# Substitutions in a minibinder against a LeuA allosteric domain

A histidine lies among small and aliphatic side chains on a β-sheet of the target, a protein containing the allosteric (dimerisation) domain of 2-isopropylmalate synthase LeuA. A 69-residue minibinder is modelled against this surface. Every structure and binding effect described here is computed, not measured.

Target sequence: MAVERHFNASDIEAILCRLKGIIAVSVVADGSGDLTEIHVLASADRSPKQVVRDVESALMARLGYAIDHKKISVAQVEDGSVQYDHSRLKFSDVSISLNGSRTEATVRLAKDGAVYSGSASGTGSVSGQMKLIATATLRAIEDSGLASASMMLEDATEVIVSGRRVAVVVVNLVTDRGEDTLVGSAVIKQDVWKGVVNATLDAVNRRICALLD

Starting binder: GEVETDDADYVEAEYDPRRRTLYVRALFDTDPPRIVFIRVVAPSREQAIRLAEFALRVSGREVRRRARR

A model of the two together, with the target as the first chain:
């Protein structure tokens, strides 16, 4: 059943842009305000069918709106400098070194045989180490050139969800168009530091839609 | 071709009606130059073309932003 409420196209675009793997969304409505087309630009990591299902589910869950899948079209973008064997940045190494009262975190990320690194220093409390590791990860991402905007750590913390330890990282992204907040998470198995790096990478991977707008 | 845009310096597009897929290759003559591949799945050829044009606009904005910095 379609909800008879009139939804603003930009509100729908904002909802859909938060979905994993979506770069940009354009919603088309007719003169009466009924949605006629939903154009989705997505990364090549997901099949078009998965994207359609995610869009349908999001509109139903968030707005109670049942969309006809025939109104959804999906484009996938591959970078033309593309080698299909190019992967996103992957965790390589994380270390903490102590030098007097100062703690330094170093993170190394790998892509296509190259290694990128970042570091951060500060005072060495346990909660502080998580923040240093997250900041060092952002510096390594900046070193790689994959992110073209200024990124600042807002917070890195651990929460318990359903009995599982989860690292949560919040990143502020500053662009020419304003400021945006990115959130990433990763389950902590045995290595808290690796969990924080993975949560930080997760946050950055969700930002592509925000950068293109 | 079928896709007309000012957002790329060269565009080549090919439609496969059996897969309902439009394949797009675009060159952006930036420094360095970038080639972007776009695969569009849509219920109709006309929707695929409209989405390709949207995708090229979005991609062109990103490519040019990166080239400035």
């Amino acid at each position: 059943m379609a909800v008879e409420r009139h939804f603003n196209a930009s509100d729908i675009e904002a909802i859909l842009c938060r979905l994993k793997g979506i770069i940009a969304v354009s919603v088309v409505a007719d003169g009466s305000g009924d949605l006629t087309e939903i154009h989705v630009l997505a990364s090549a990591d997901r099949s078009p069918k998965q994207v359609v299902r995610d869009v349908e589910s999001a509109l139903m869950a968030r707005l109670g709106y049942a969309i006809d899948h025939k109104k959804i079209s999906v484009a996938q973008v591959e970078d033309g400098s593309v080698q299909y064997d190019h992967s996103r940045l992957k965790f390589s190494d994380v270390s903490i070194s102590l030098n007097g009262s100062r703690t330094e975190a170093t993170v190394r990320l790998a892509k296509d045989g190259a290694v990128y690194s970042g570091s951060a220093s500060g005072t060495g409390s346990v909660s502080g180490q998580m923040k240093l590791i997250a900041t060092a990860t952002l510096r390594a991402i900046e070193d790689s050139g994959l992110a073209s905007a200024s990124m600042m750590l807002e917070d890195a913390t651990e929460v318990i969800v359903s009995g599982r330890r989860v690292a949560v990282v919040v990143v502020n992204l500053v662009t020419d168009r304003g400021e945006d907040t990115l959130v990433g998470s990763a389950v902590i198995k045995q290595d808290v530091w690796k969990g924080v790096v993975n949560a930080t990478l997760d946050a950055v991977n969700r930002r592509i839609c925000a950068l293109l707008d | 071709g079928e896709v007309e845009t000012d957002d790329a310096d060269y565009v080549e597009a090919e439609y496969d009606p059996r897969r309902r897929t439009l394949y797009v290759r675009a060159l952006f003559d930036t420094d360095p130059p970038r080639i972007v591949f776009i695969r569009v799945v849509a219920p109709s050829r006309e929707q695929a073309i409209r989405l390709a044009e949207f995708a090229l606009r979005v991609s062109g904005r990103e490519v040019r932003r990166r080239a400035r910095r």

The binder's third strand pairs with the target through backbone hydrogen bonds, joining binder Phe37, Arg39 and Val41 to target Glu78, Gln76 and Val74. The binder's helix covers the neighbouring sheet, including target His39. Each variant is compared with the parent sequence, the best design so far, and only an improvement is carried forward.

## Val41 to Ile

Binder Val41, on the pairing strand, rests against target Pro48 and bonds to the Val74 backbone. Isoleucine is expected to leave the complex about as stable, so the parent stands. Both contacts survive a shift in pose, suggesting that the extra carbon fits but adds little.

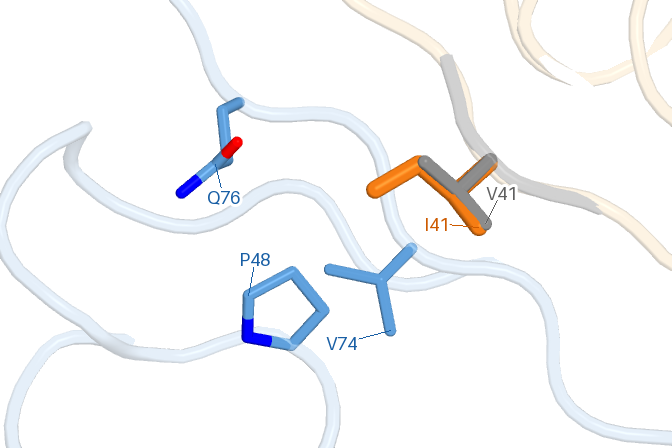
Val41 to Ile near target Pro48, Val74 and Gln76, with the old binder laid onto the new pose; the old side chain is gray, the new one orange and target residues blue. Each close-up shows one of several predicted models, with close polar atoms joined by dashes; the text counts only contacts that most of the models share.

## Leu51 to Phe

Leu51, on the binder's helix, touches target His39, Ser73, Val74 and Ala75. With phenylalanine, the design becomes a weaker predicted binder, and leucine stays. No reliable pose emerges; the ring may be too bulky to fit between helix and sheet.

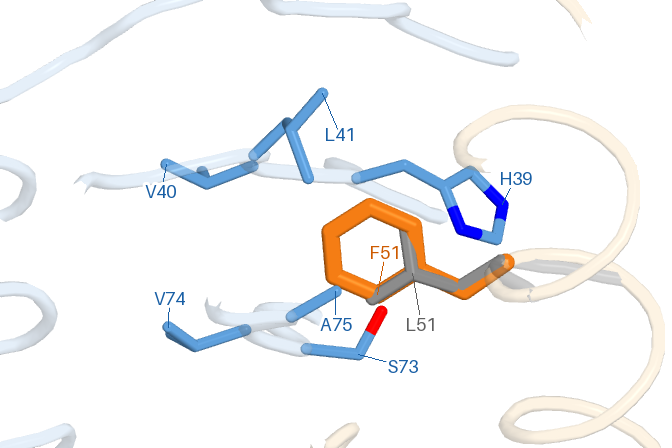
Leu51 to Phe, laid onto the earlier pose, with target His39, Val40, Leu41, Ser73, Val74 and Ala75.

## Arg65 to Gln

Binder Arg65, late in the helix, has no lasting contact with the target. Calculations indicate that glutamine is roughly neutral toward complex formation, and it is not kept. The pose moves, but glutamine finds no partner either.

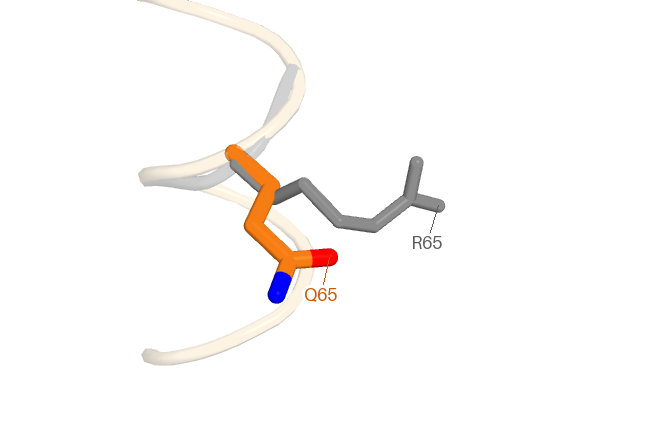
Arg65 to Gln, with the old binder laid onto the new pose and no target residue close enough to draw.

## Arg34 to Ser

Binder Arg34, early in the pairing strand, grazes target Ser81. For serine, the predicted verdict is neutral, leaving the parent in place. Serine makes no stable contact in the shifted pose, so the original touch probably contributes little.

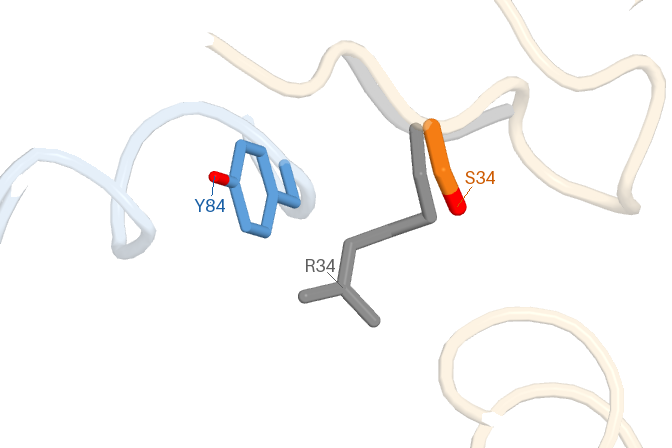
Arg34 to Ser near target Tyr84, with the old binder laid onto the new pose.

## Glu53 to Leu

Glu53 sits on the binder's helix without engaging the target. Leucine is expected to strengthen the complex, and this variant becomes the parent sequence.

Leu53 has no steady partner either, but the pose shifts. Binder Ile35 gains a backbone hydrogen bond to target Ser81, binder Val36 meets target Val82, and binder Arg39 forms a salt bridge with target Glu78. The benefit appears indirect, perhaps arising from how the helix settles.

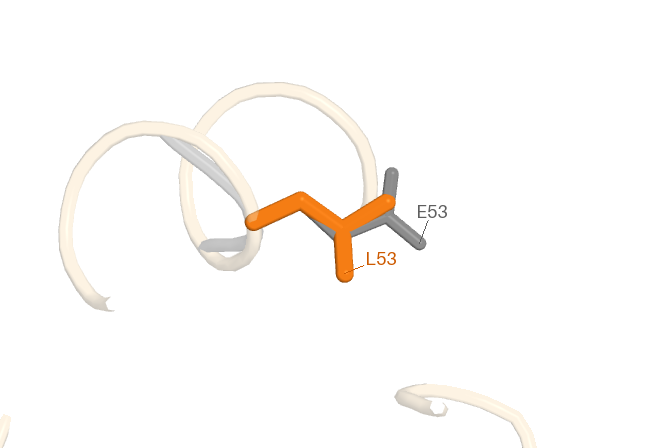
Glu53 to Leu, with the old binder laid onto the new pose and no target residue close enough to draw.

## Val40 to Thr

Val40, on the binder's strand, lies against target Ala75. Once threonine is introduced, predicted binding weakens, so the parent stands. Thr40 still reaches Ala75, but the contacts gained with Leu53 give way to others. The two residues have similar shapes, which suggests that a hydroxyl is unwelcome in this nonpolar spot.

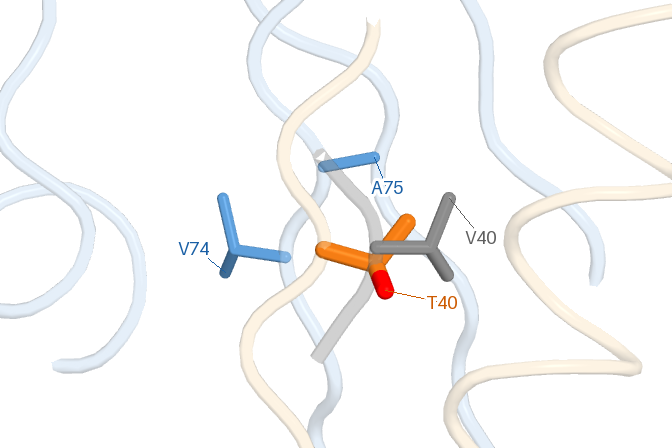
Val40 to Thr beside target Val74 and Ala75.

## Ala42 to Val

Binder Ala42, at the strand's end, only brushes target Ser73. Calculations indicate that valine strongly disfavors complex formation, and alanine stays. The variant cannot be placed with confidence; a branched side chain plausibly crowds the paired strands.

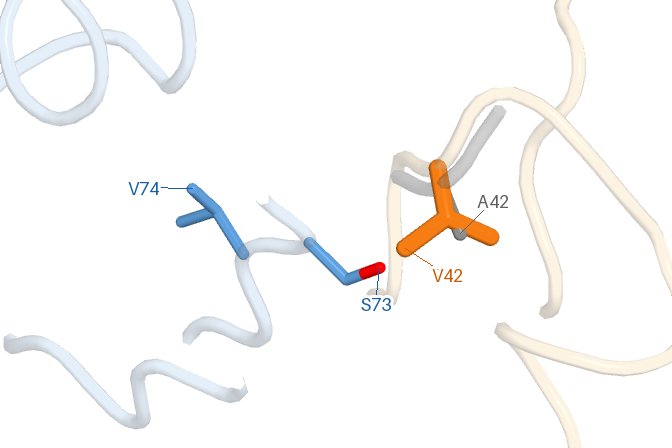
Ala42 to Val, laid onto the earlier pose, with target Ser73 and Val74.

## Ser59 to Asn

Ser59, on the binder's helix, hydrogen-bonds to target Tyr84. For asparagine, the computed verdict is unfavorable, so serine remains. That bond disappears, along with the contacts of binder Ile35 and Val36 and a salt bridge from binder Arg57 to target Asp213. The longer amide probably cannot reproduce the hydroxyl's geometry.

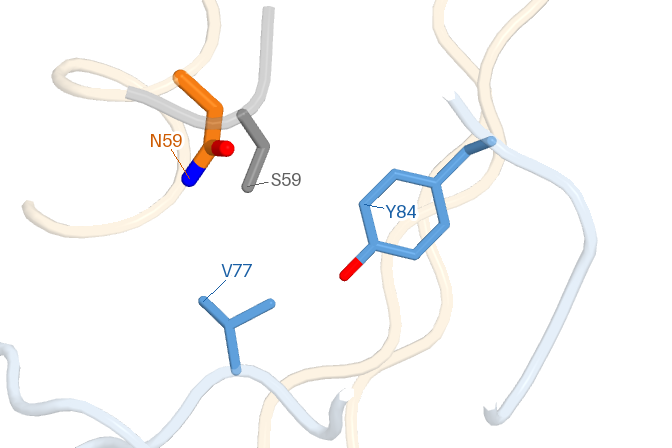
Ser59 to Asn with target Val77 and Tyr84.

## Val40 to Ile

Binder Val40 contacts target Ala75 in the parent sequence. Isoleucine is expected to strengthen the complex, and it joins Leu53 in the new parent. Ile40 keeps the same partner, while binder Ala55 and Arg61 lose contacts with target Leu41 and Leu212, respectively. Taken with the threonine result, this suggests that the position rewards nonpolar surface.

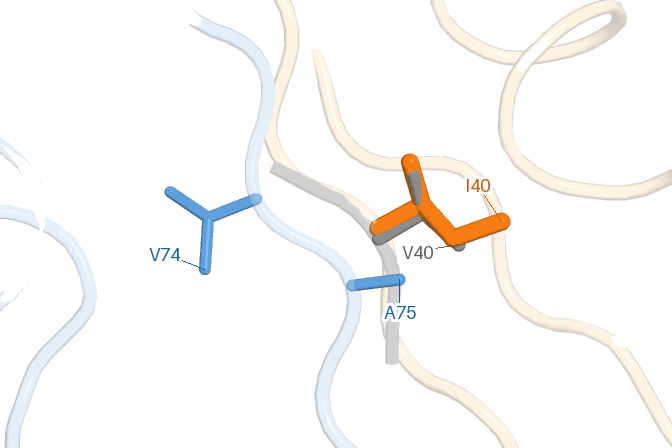
Val40 to Ile beside target Val74 and Ala75.

## Glu62 to Lys

Glu62, on the binder's helix, leans on target Tyr84. With lysine, the design becomes a much weaker predicted binder and is set aside. The pose shifts and Lys62 has no stable partner. Other losses include binder Ser59's bond to Tyr84 and binder Arg39's salt bridge. Reversing a charge in this arginine-rich stretch may unsettle the helix.

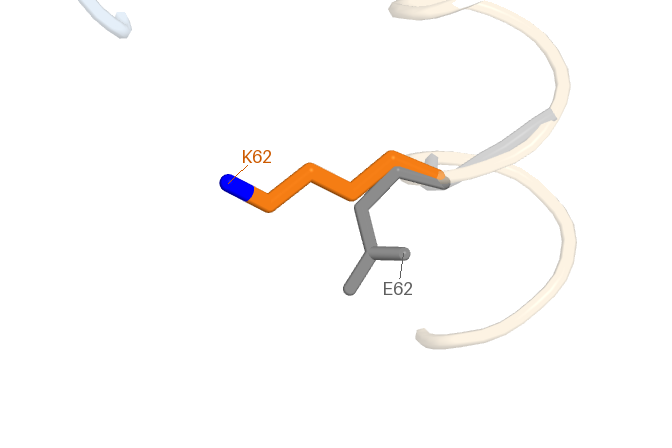
Glu62 to Lys, with the old binder laid onto the new pose and no target residue close enough to draw.

## Leu51 to Gly

Binder Leu51 reaches from the helix to target His39, Ser73, Val74 and Ala75. Calculations indicate that glycine strongly favors complex formation, and it enters the parent sequence.

Gly51 only skims the sheet, and binder Gln47 leaves target Glu37. However, binder Phe54 now reaches target His39, and binder Val36 and Ile38 meet target Val77. Glycine usually destabilizes helices, but removing bulk here probably lets the surrounding surfaces close together, which also fits the phenylalanine result.

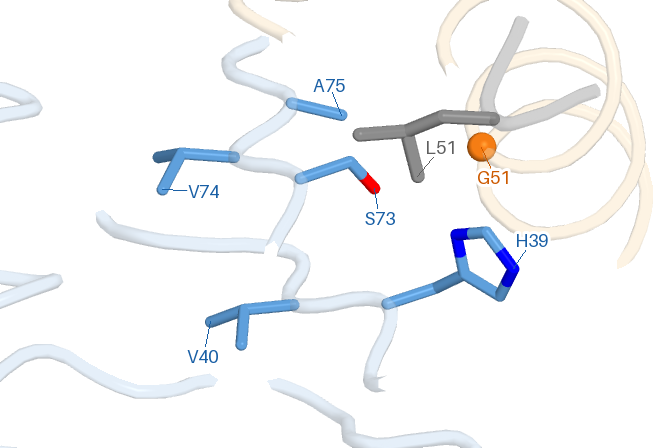
Leu51 to Gly with target His39, Val40, Ser73, Val74 and Ala75.

## Ala42 to Trp

Binder Ala42 now sits against target Ser73. Tryptophan is expected to weaken the complex greatly and is not kept. Its ring lies against target Lys49 and Val52 instead, and binder Gln47 loses its hydrogen bond to the target Lys70 backbone. Accommodating the ring likely disturbs this end of the interface.

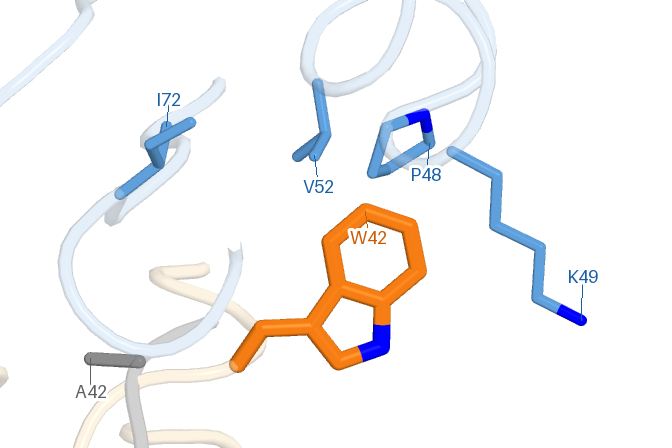
Ala42 to Trp near target Pro48, Lys49, Val52 and Ile72, with the old binder laid onto the new pose.

## Pro43 to Ala

Binder Pro43, in the loop after the strand, touches target Lys70. With alanine, predicted binding is neither tighter nor weaker, and proline stays. Ala43 keeps the contact and binder Gln47 gains one with target Ser73, so the rigid ring seems dispensable.

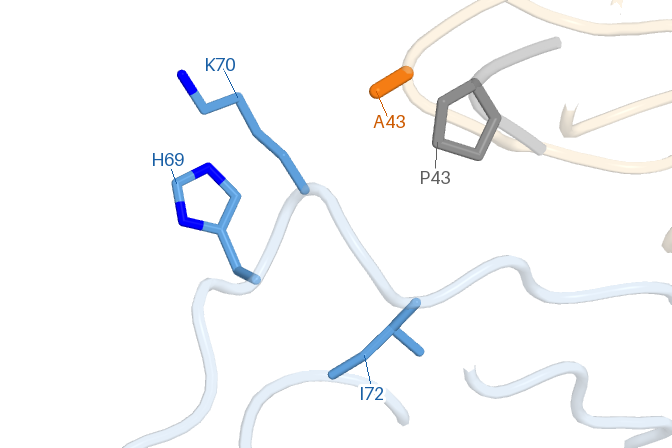
Pro43 to Ala with target His69, Lys70 and Ile72.

## Glu62 to Leu

Binder Glu62 now contacts target Val82 as well as Tyr84. Calculations indicate that leucine disfavors complex formation, so the parent stands. Leu62 retains only Tyr84, and binder Arg65 trades its proximity to positively charged target Lys111 for a bond to the target Gly145 backbone. Negative charge may matter at position 62, since removing it hurts and reversing it hurts more.

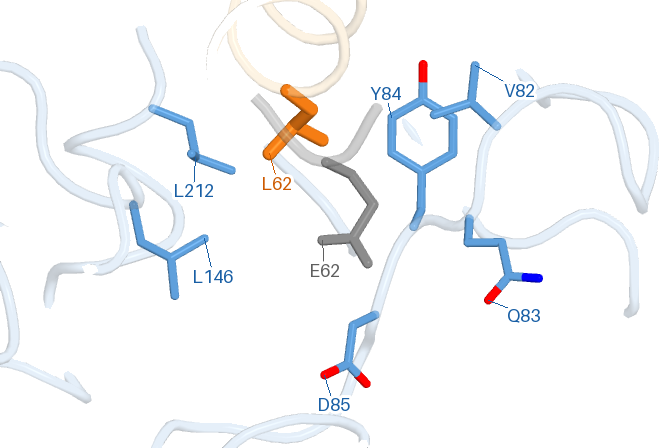
Glu62 to Leu with nearby target residues including Val82, Gln83, Tyr84 and Asp85.

## Ala42 to Leu

Binder Ala42 ends the pairing strand against target Ser73. For leucine, the predicted verdict is strongly unfavorable, and alanine remains. Leu42 still touches Ser73, so the contacts do not explain the loss, although limited room would fit valine, tryptophan and leucine alike.

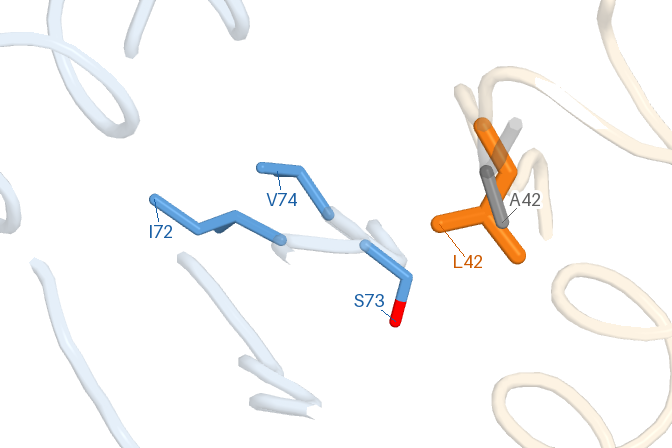
Ala42 to Leu with target Ile72, Ser73 and Val74.

## Val41 to Thr

Binder Val41 meets target Pro48 and pairs with target Val74. Threonine is expected to leave the complex essentially unchanged and is not adopted. Both contacts persist, while binder Arg69 gains a salt bridge to target Asp112 and binder Glu62 nears the like-charged target Asp85. As with isoleucine, a β-branched residue that preserves the backbone pairing seems sufficient.

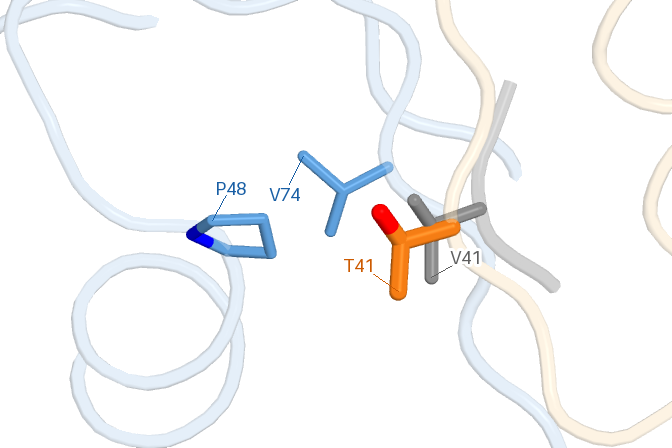
Val41 to Thr with target Pro48 and Val74.

## Ile38 to Val

Ile38, on the binder's strand, rests on target Val77. Once valine is introduced, modelled affinity is about the same, and isoleucine stays. Val38 only grazes target Ala75, Gln76 and Val77, suggesting that the lost packing matters little alone.

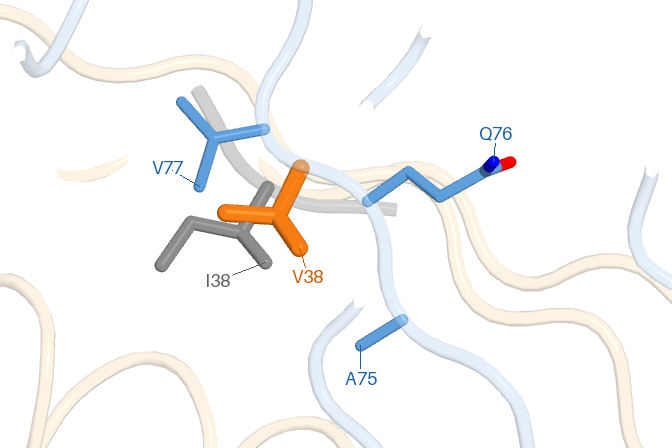
Ile38 to Val with target Ala75, Gln76 and Val77.

## Arg34 to His

Binder Arg34 now hydrogen-bonds to the backbone of target Ser81. Calculations indicate that histidine is about neutral, so the parent is retained. His34 makes the same bond, and binder Arg69 gains a salt bridge to target Asp112. Together with the serine result, this points to a tolerant position.

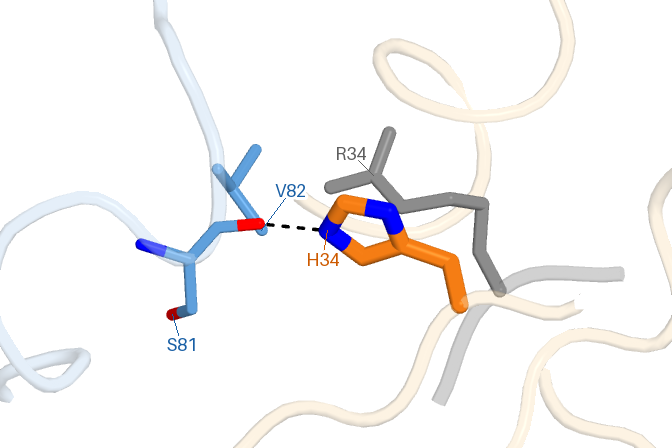
Arg34 to His with target Ser81 and Val82.

## The final design

The best design combines Val40 to Ile, Leu51 to Gly and Glu53 to Leu. It is predicted to bind far better than the starting sequence, with a confidently modelled interface.

Final binder: GEVETDDADYVEAEYDPRRRTLYVRALFDTDPPRIVFIRIVAPSREQAIRGALFALRVSGREVRRRARR

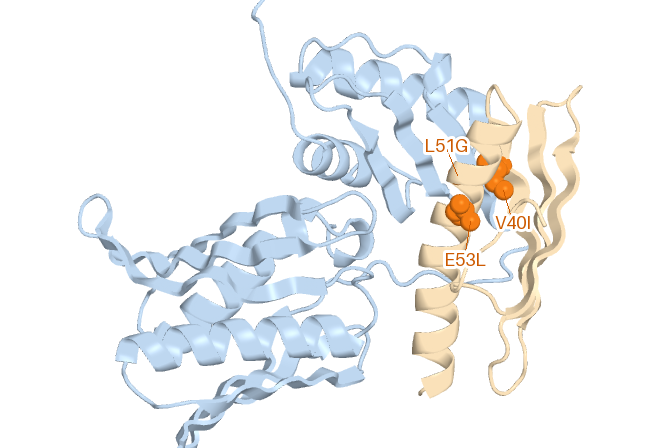
The final complex, with the target pale blue, the binder pale orange and side chains that differ from the start as orange spheres.

## What this target wants

The predictions favor a binder strand whose positions 37, 39 and 41 pair with the backbone of target Glu78, Gln76 and Val74. Binder position 40 prefers nonpolar isoleucine against target Ala75, and position 42 does best with alanine. Binder positions 34, 38, 41 and 43 tolerate the substitutions tried.

On the binder's helix, the models favor glycine at 51, with hydrophobic Phe54 and Val58 covering the sheet around target Ala24, His39 and Leu41. Leucine at 53 appears to help indirectly. Near target Tyr84, the preferred binder residues are hydrogen-bonding Ser59 and acidic Glu62. The predictions argue against added bulk at binder positions 42 and 51, a hydroxyl at 40, an amide at 59, and removing or reversing the charge at 62.